# Designing a minibinder against a Bacteroidota exonuclease-like domain

The starting design is a helical, 68-residue minibinder that sits across strands and a helix of its target, a predicted 3'-5' exonuclease PolB-like domain-containing protein from Bacteroidota.

Target sequence: MLNNVALDQLLLLDIETTPLTASFDHLPDELQALWLEKNAKTAPESENAFENFNERAGLLAEFGRIVCISAGFFFTENGHYQLRIKSFYGNDEKELLSGFLELTHKFFTRHPRFQFAGHNIREFDIPYICRRALINGLSLPVSLQLNNFKPWEQPLLDTMQLWRFGEFRNYTSLKLLAAVMGIPTPKDDIDGSMVGKVYWETGDVKRIADYCQKDVLTVAQLLLKFKGLPLIEKDGISIVA

Starting binder: DDKKEELYQKLYQEMMLLLFEDDDSDLDEDEEIEEELKEAKKVVIKETGDDEDVEEIYNRLKRYFRRR

Computed backbone of the complex, before any changes:
Amino acid sequence: MLNNVALDQLLLLDIETTPLTASFDHLPDELQALWLEKNAKTAPESENAFENFNERAGLLAEFGRIVCISAGFFFTENGHYQLRIKSFYGNDEKELLSGFLELTHKFFTRHPRFQFAGHNIREFDIPYICRRALINGLSLPVSLQLNNFKPWEQPLLDTMQLWRFGEFRNYTSLKLLAAVMGIPTPKDDIDGSMVGKVYWETGDVKRIADYCQKDVLTVAQLLLKFKGLPLIEKDGISIVA
Amino acid sequence: DDKKEELYQKLYQEMMLLLFEDDDSDLDEDEEIEEELKEAKKVVIKETGDDEDVEEIYNRLKRYFRRR
């Protein structure tokens, strides 16, 4: 599988997001009203606006923000694939986005036919990045001007969509897919649903970045498994400080 | 030549790895690419000892990036 994909031309990524504010009450009044309007259309009747906001707002670029983007690059050493990871994270969303978009541009300059790679990035990470970049007044690089591509020509390699094999509504989590493919997942005491809580209650953005990097590694291992190649060993992973 | 192709891939790979480091350079894009190639060349020569072959490949890549 993936015989025509050059791993060293992939820019792997994963993002972590949080609600815009610690609670619904801290939203500006106009956004509170817009959240309630949206929630009335989509939420179960038994949920209240406070719980729904804390659990779901981070999933929407209009009511959340990015706290971490991790990017990964495959390379080879002694005939084995290795992975280097760099994270852009912190309290200043414009700054972390600017750093990632600059890396993306530099990667494009050297690999004009590169693809972004990740799990569910076509429906979540990539649209979220584009939307938050525009909200922050940043310009999108050519590789992220998705409206200029035909849908099948967008430079996105999505492991969730690869796992569909033609099934229209297959939404397999990265965790489940890694488990069934026999890929060891790094141990972590948080999961994606806890990122907003960790951010607003502790401010520990480094812990969020550490979690984010683990998902980039898991996608990398999954891609190797799909190609029938050996997995990356622990000493083959490097994190840029 | 399979040896030269291997050296080409090593040099290109080292240049790409530099993108994942801190970069506070004020150089324009062409100057940045040239500095990245120079640094990658030093690394590959140190690792392989093939300074003449690596120099040839370095010059070929430098011409390639200047063409844009």

The binder's first helix supplies most of the contacts, with others from a loop and the second and third helices. All structures here are modeled, so every effect on binding is a prediction, not a measurement. Each change is made to the binder that is the current lead and judged against it.

## The hydrophobic patch and the neighboring helix

After Phe20→Leu, how well is the binder predicted to bind? Far less well. Phe20, on the first helix, nestles among the target's Ala71, Gly72, Phe73, Arg84, Lys86, Leu103 and Phe107. With leucine the binder has no reliable placement, suggesting that this pocket needs the broad aromatic ring.

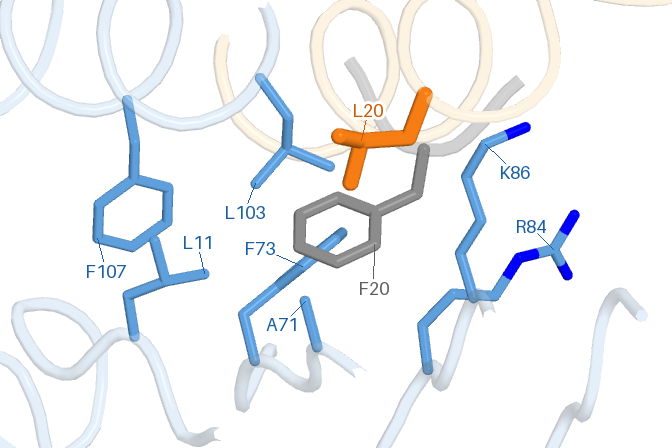
Phe20→Leu near target residues including Phe73, Leu103 and Phe107, with the old side chain gray, the new one orange and the target's residues blue. In every panel, a dashed line is a polar contact in that particular model; the discussion ignores those that don't recur across predictions.

Would the Glu29→Asn design be expected to bind less well than the current lead? Yes, much less well. Glu29, on the second helix, touches and hydrogen-bonds to the target's Thr109. Shorter, uncharged asparagine leaves the complex uncertain, so reach or charge may matter.

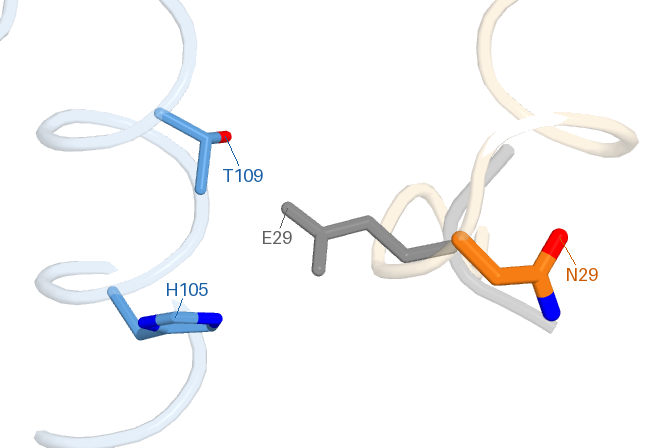
Glu29→Asn beside the target's His105 and Thr109.

With Leu17→Tyr, does predicted binding drop? Yes, it drops. Leu17, on the first helix, rests against the target's Phe73, Phe75 and Arg84. Tyrosine adds hydrogen bonds to Arg84 but loses Phe73, apparently a poor trade.

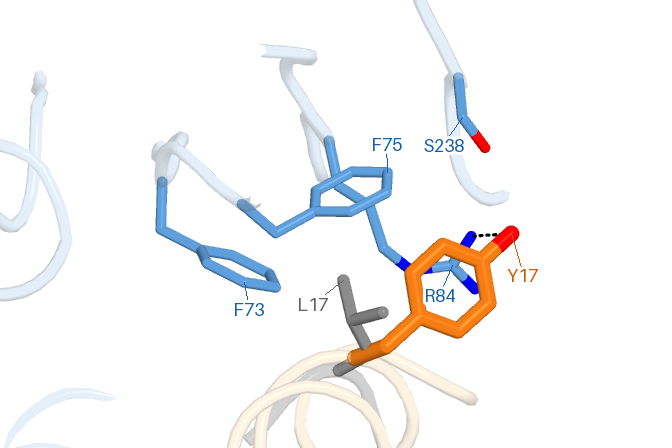
Leu17→Tyr with the target's Phe73, Phe75 and Arg84.

Is Glu36→Asp predicted to enhance affinity, reduce it or leave it alone? To enhance it, and this design becomes the current lead. Aspartate keeps the second helix's salt bridge to the target's Arg110 and also lies against that side chain. The shorter acid may allow a closer fit: the binder's Met15 gains a backbone hydrogen bond to Arg110, while its Glu29 shifts from the target's Thr109 to His105.

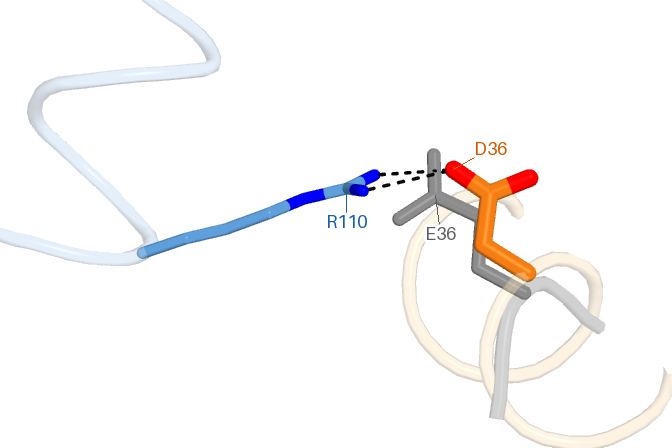
Glu36→Asp beside the target's Arg110.

How does the binder fare after Leu17→Ile? It is predicted to bind less well. Isoleucine still meets the target's Phe75 and Arg84 but, like tyrosine, misses Phe73, and the binder's Met15 loses its hydrogen bond to Arg110. Side-chain shape seems to matter as well as hydrophobicity.

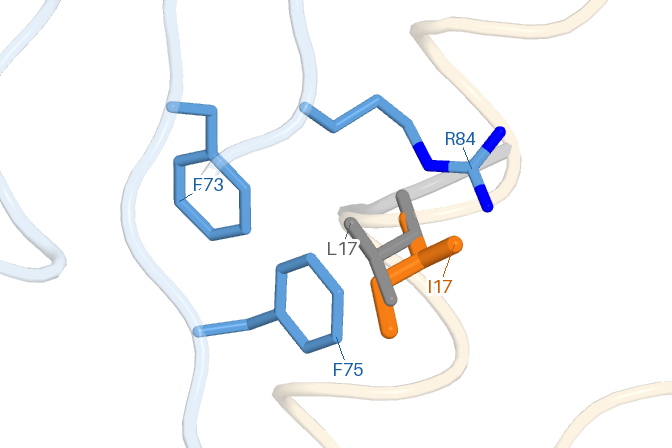
Leu17→Ile with the target's Phe73, Phe75 and Arg84.

Would Ile33→Leu weaken modeled binding? Yes, greatly. Both side chains reach from the second helix to the target's Arg110, and the only contact lost is the binder's Glu29 resting against the target's His105. That does little to explain so large a fall.

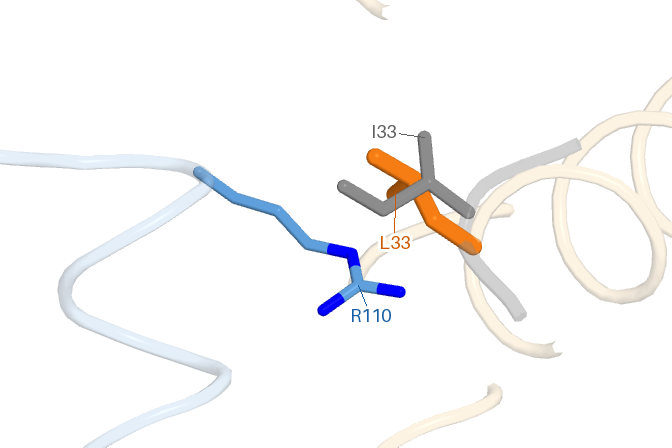
Ile33→Leu beside the target's Arg110.

Does computed binding fall with Glu29→Lys? Yes, steeply. In the current lead, Glu29 hydrogen-bonds to the target's His105; with lysine, no dependable arrangement emerges. A positive charge may be unwelcome near the target's Lys106, and both replacements remove an acid.

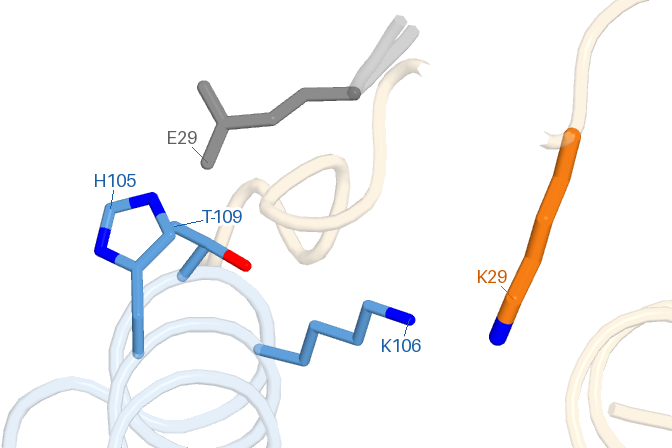
Glu29→Lys, laid onto the earlier design's pose, with the target's His105, Lys106 and Thr109.

What is the expected effect on affinity of Leu17→Tyr, now alongside Asp36? A large reduction. Where leucine touches the target's Phe73, Phe75 and Arg84, the bulkier tyrosine this time gives no convincing fit, again suggesting that leucine's shape suits the site.

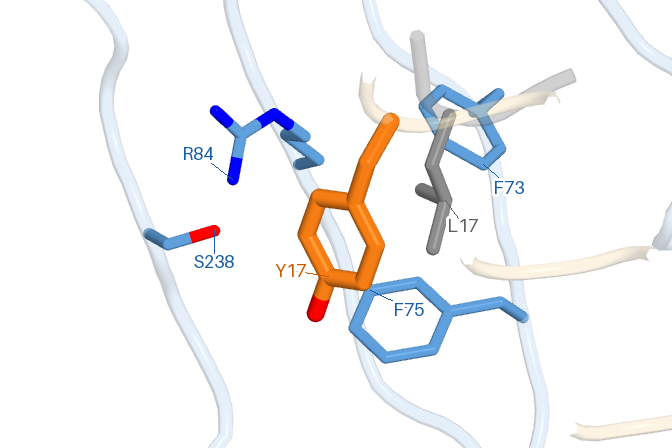
Leu17→Tyr with the target's Phe73, Phe75 and Arg84.

## Around the target's Arg110 and Asp8

After Phe65→Tyr, how well is the design expected to bind? Better than before, making it the current lead, with Asp36 retained. The ring on the third helix still lies against the target's Arg110, and its added hydroxyl offers a likely source for the new hydrogen bond to that residue's backbone. The binder's Tyr12 gives up its own bond there and, together with Gln9, engages the target's Asp8.

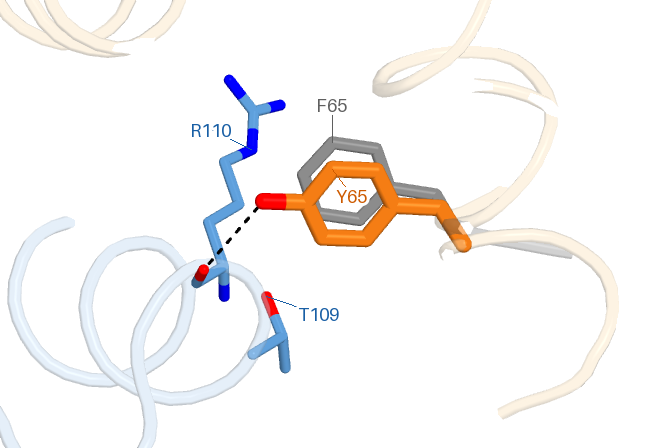
Phe65→Tyr beside the target's Thr109 and Arg110.

Is the Gln9→Lys design predicted to bind less well? Yes, far less well. Gln9, on the first helix, hydrogen-bonds to the target's Asp8. Lysine could in principle form a salt bridge there, yet the binder finds no clear position, so opposite charges alone are evidently not enough.

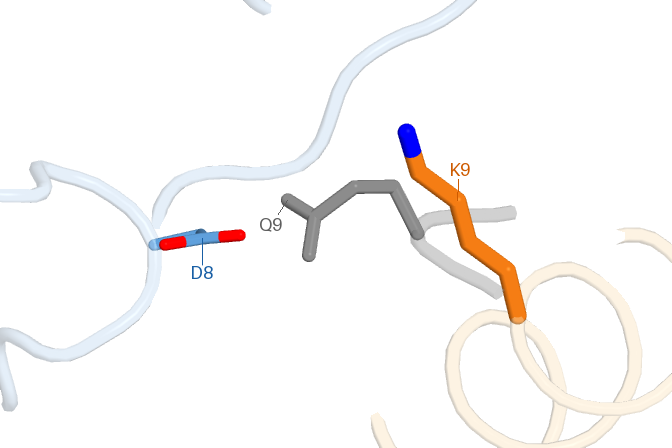
Gln9→Lys beside the target's Asp8.

With Asp36→Glu, does modeled binding decline? Yes, sharply. Aspartate both touches the target's Arg110 and forms a salt bridge with it. Restoring the longer acid, now with Tyr65 in the binder, leaves the binding mode unresolved, perhaps because it fits less neatly around the arginine.

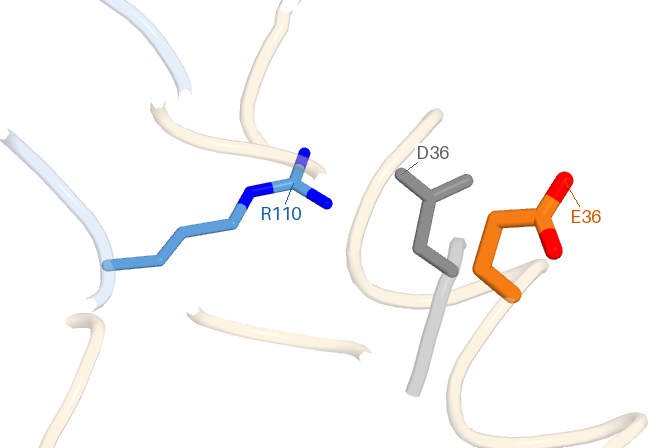
Asp36→Glu, laid onto the earlier design's pose, beside the target's Arg110.

Does Glu35→Arg raise predicted affinity, lower it or leave it unchanged? It raises it, and joins Asp36 and Tyr65 in the current lead. Neither side chain at this second-helix position steadily touches the target, so the effect is presumably indirect, perhaps through charge balance in an acidic helix. Elsewhere, the binder's Asp22 gains a salt bridge to the target's Lys86 and its Arg68 meets Thr109, while its Leu19 leaves Leu103.

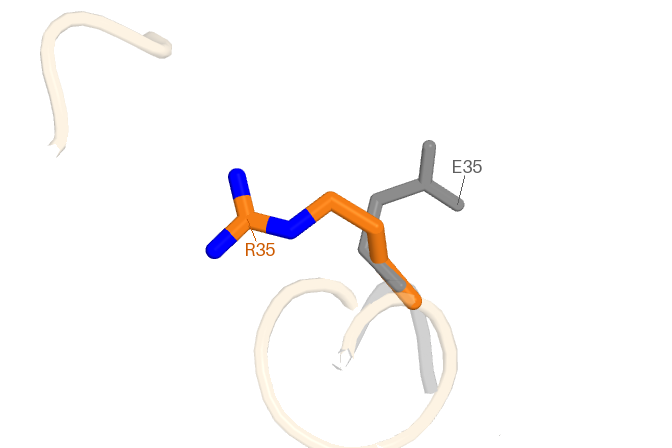
Glu35→Arg, with no target residue close enough to be drawn.

How well is the binder predicted to do after Asp36→Glu, with Arg35 next door? Far worse. The model again offers no trustworthy complex in place of aspartate's close pairing with the target's Arg110, supporting a preference for the shorter acid.

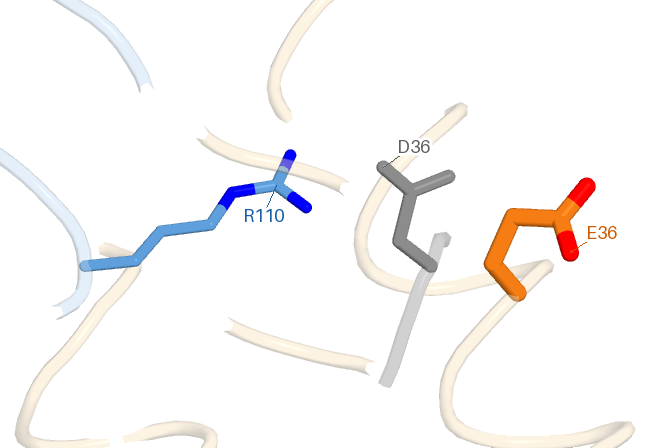
Asp36→Glu, laid onto the earlier design's pose, with the target's Arg110.

## Along the first helix

Would Met16→Trp be expected to weaken binding? Yes, severely. Methionine fits against the target's Phe73, Phe107 and Arg110. Tryptophan keeps both phenylalanines and reaches the target's Gln9 and His111, but loses Arg110. The binder's Tyr12 and Gln13 also lose bonds to the target's Asp8, suggesting that the large ring displaces the helix.

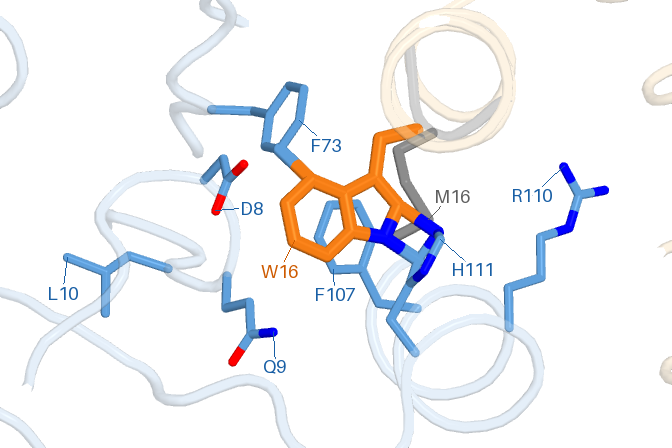
Met16→Trp among target residues including Phe73, Phe107, Arg110 and His111.

With Phe20→Met, does predicted binding drop? Yes, a long way. Methionine stays in the pocket, adding the target's Ile85 and a backbone hydrogen bond to Lys86, but loses Ala71, Gly72 and Phe107. The binder's Gln9 and Gln13 also let go of the target's Asp8. A flexible chain seems a poor substitute for the flat ring.

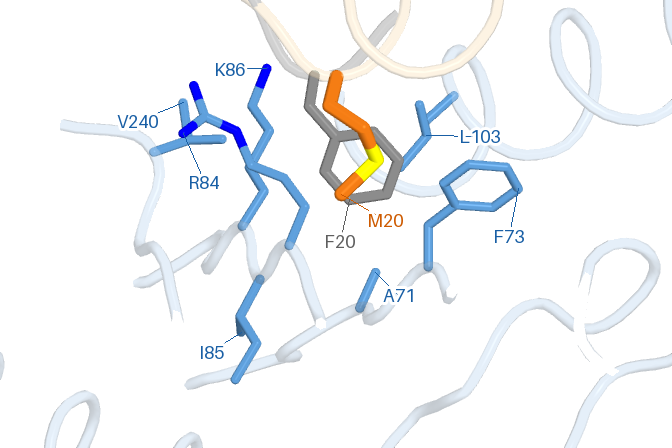
Phe20→Met among target residues including Ala71, Phe73, Ile85 and Lys86.

Is Gln9→His predicted to help affinity, hurt it or be neutral? It is about neutral, so the current lead keeps glutamine. Histidine preserves the hydrogen bond to the target's Asp8, although the binder's Arg68 slips off the target's Thr109. Unlike lysine, both are largely uncharged hydrogen-bond donors, which may explain the tolerance.

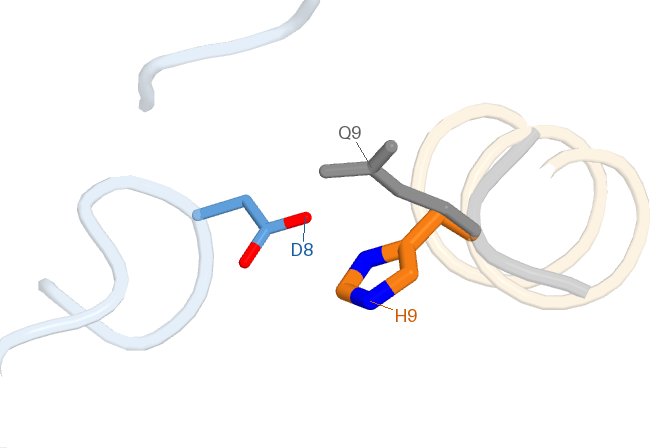
Gln9→His beside the target's Asp8.

After Phe20→Gln, how well is the design expected to bind? Much less well. Glutamine touches the target's Arg84 and Phe107, with backbone-mediated hydrogen bonds to Arg84 and Lys86, but abandons Ala71, Gly72, Phe73 and Leu103. The binder's glutamines at 9 and 13 again lose the target's Asp8. Polar bonds apparently cannot replace a well-filled hydrophobic pocket.

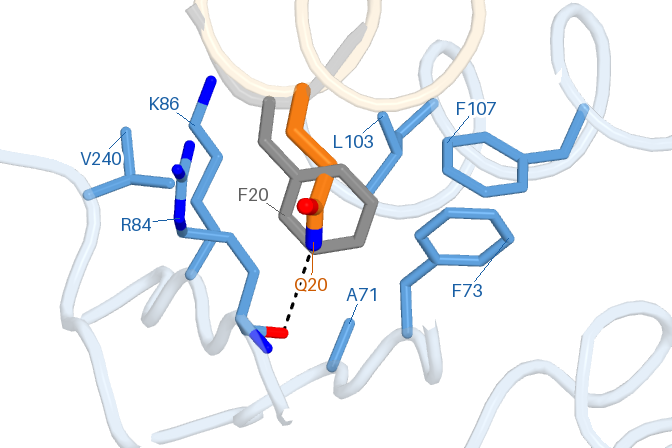
Phe20→Gln among target residues including Phe73, Arg84, Lys86 and Phe107.

## What the target wants

The best design combines Glu36→Asp, Phe65→Tyr and Glu35→Arg. It is predicted to bind far better than the start, through a confidently modeled interface.

Final binder: DDKKEELYQKLYQEMMLLLFEDDDSDLDEDEEIERDLKEAKKVVIKETGDDEDVEEIYNRLKRYYRRR

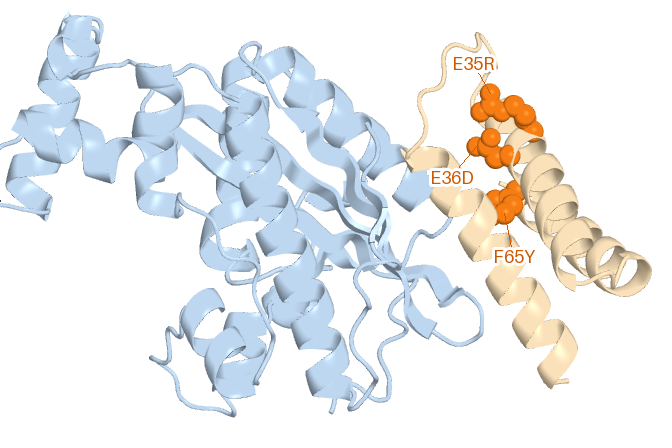
The final complex, with the target pale blue, the binder pale orange and the side chains that differ from the start as orange spheres.

The predictions favor a closely fitted hydrophobic face on the binder's first helix: phenylalanine at 20 to fill the pocket, leucine at 17 to reach the target's Phe73, and slender methionine at 16. They also favor surrounding the target's Arg110 with the binder's Ile33, the short acid Asp36 and the hydrogen-bonding ring of Tyr65, alongside Met15 and Leu19.

At the edges, the modeled preferences are glutamate at binder position 29, glutamine or histidine at 9 for the target's Asp8, and arginine at 35, despite its lack of steady contact. The binder's Glu21, Asp22 and Glu32 pair with the target's Arg84, Lys86 and Lys106, though their individual contributions are untested.

The predictions argue against giving up the ring at binder position 20, adding bulk at 16 or 17, removing the acid at 29, lengthening the acid at 36 or placing lysine at 9. Even exchanging leucine and isoleucine, at 17 or 33, is expected to cost affinity.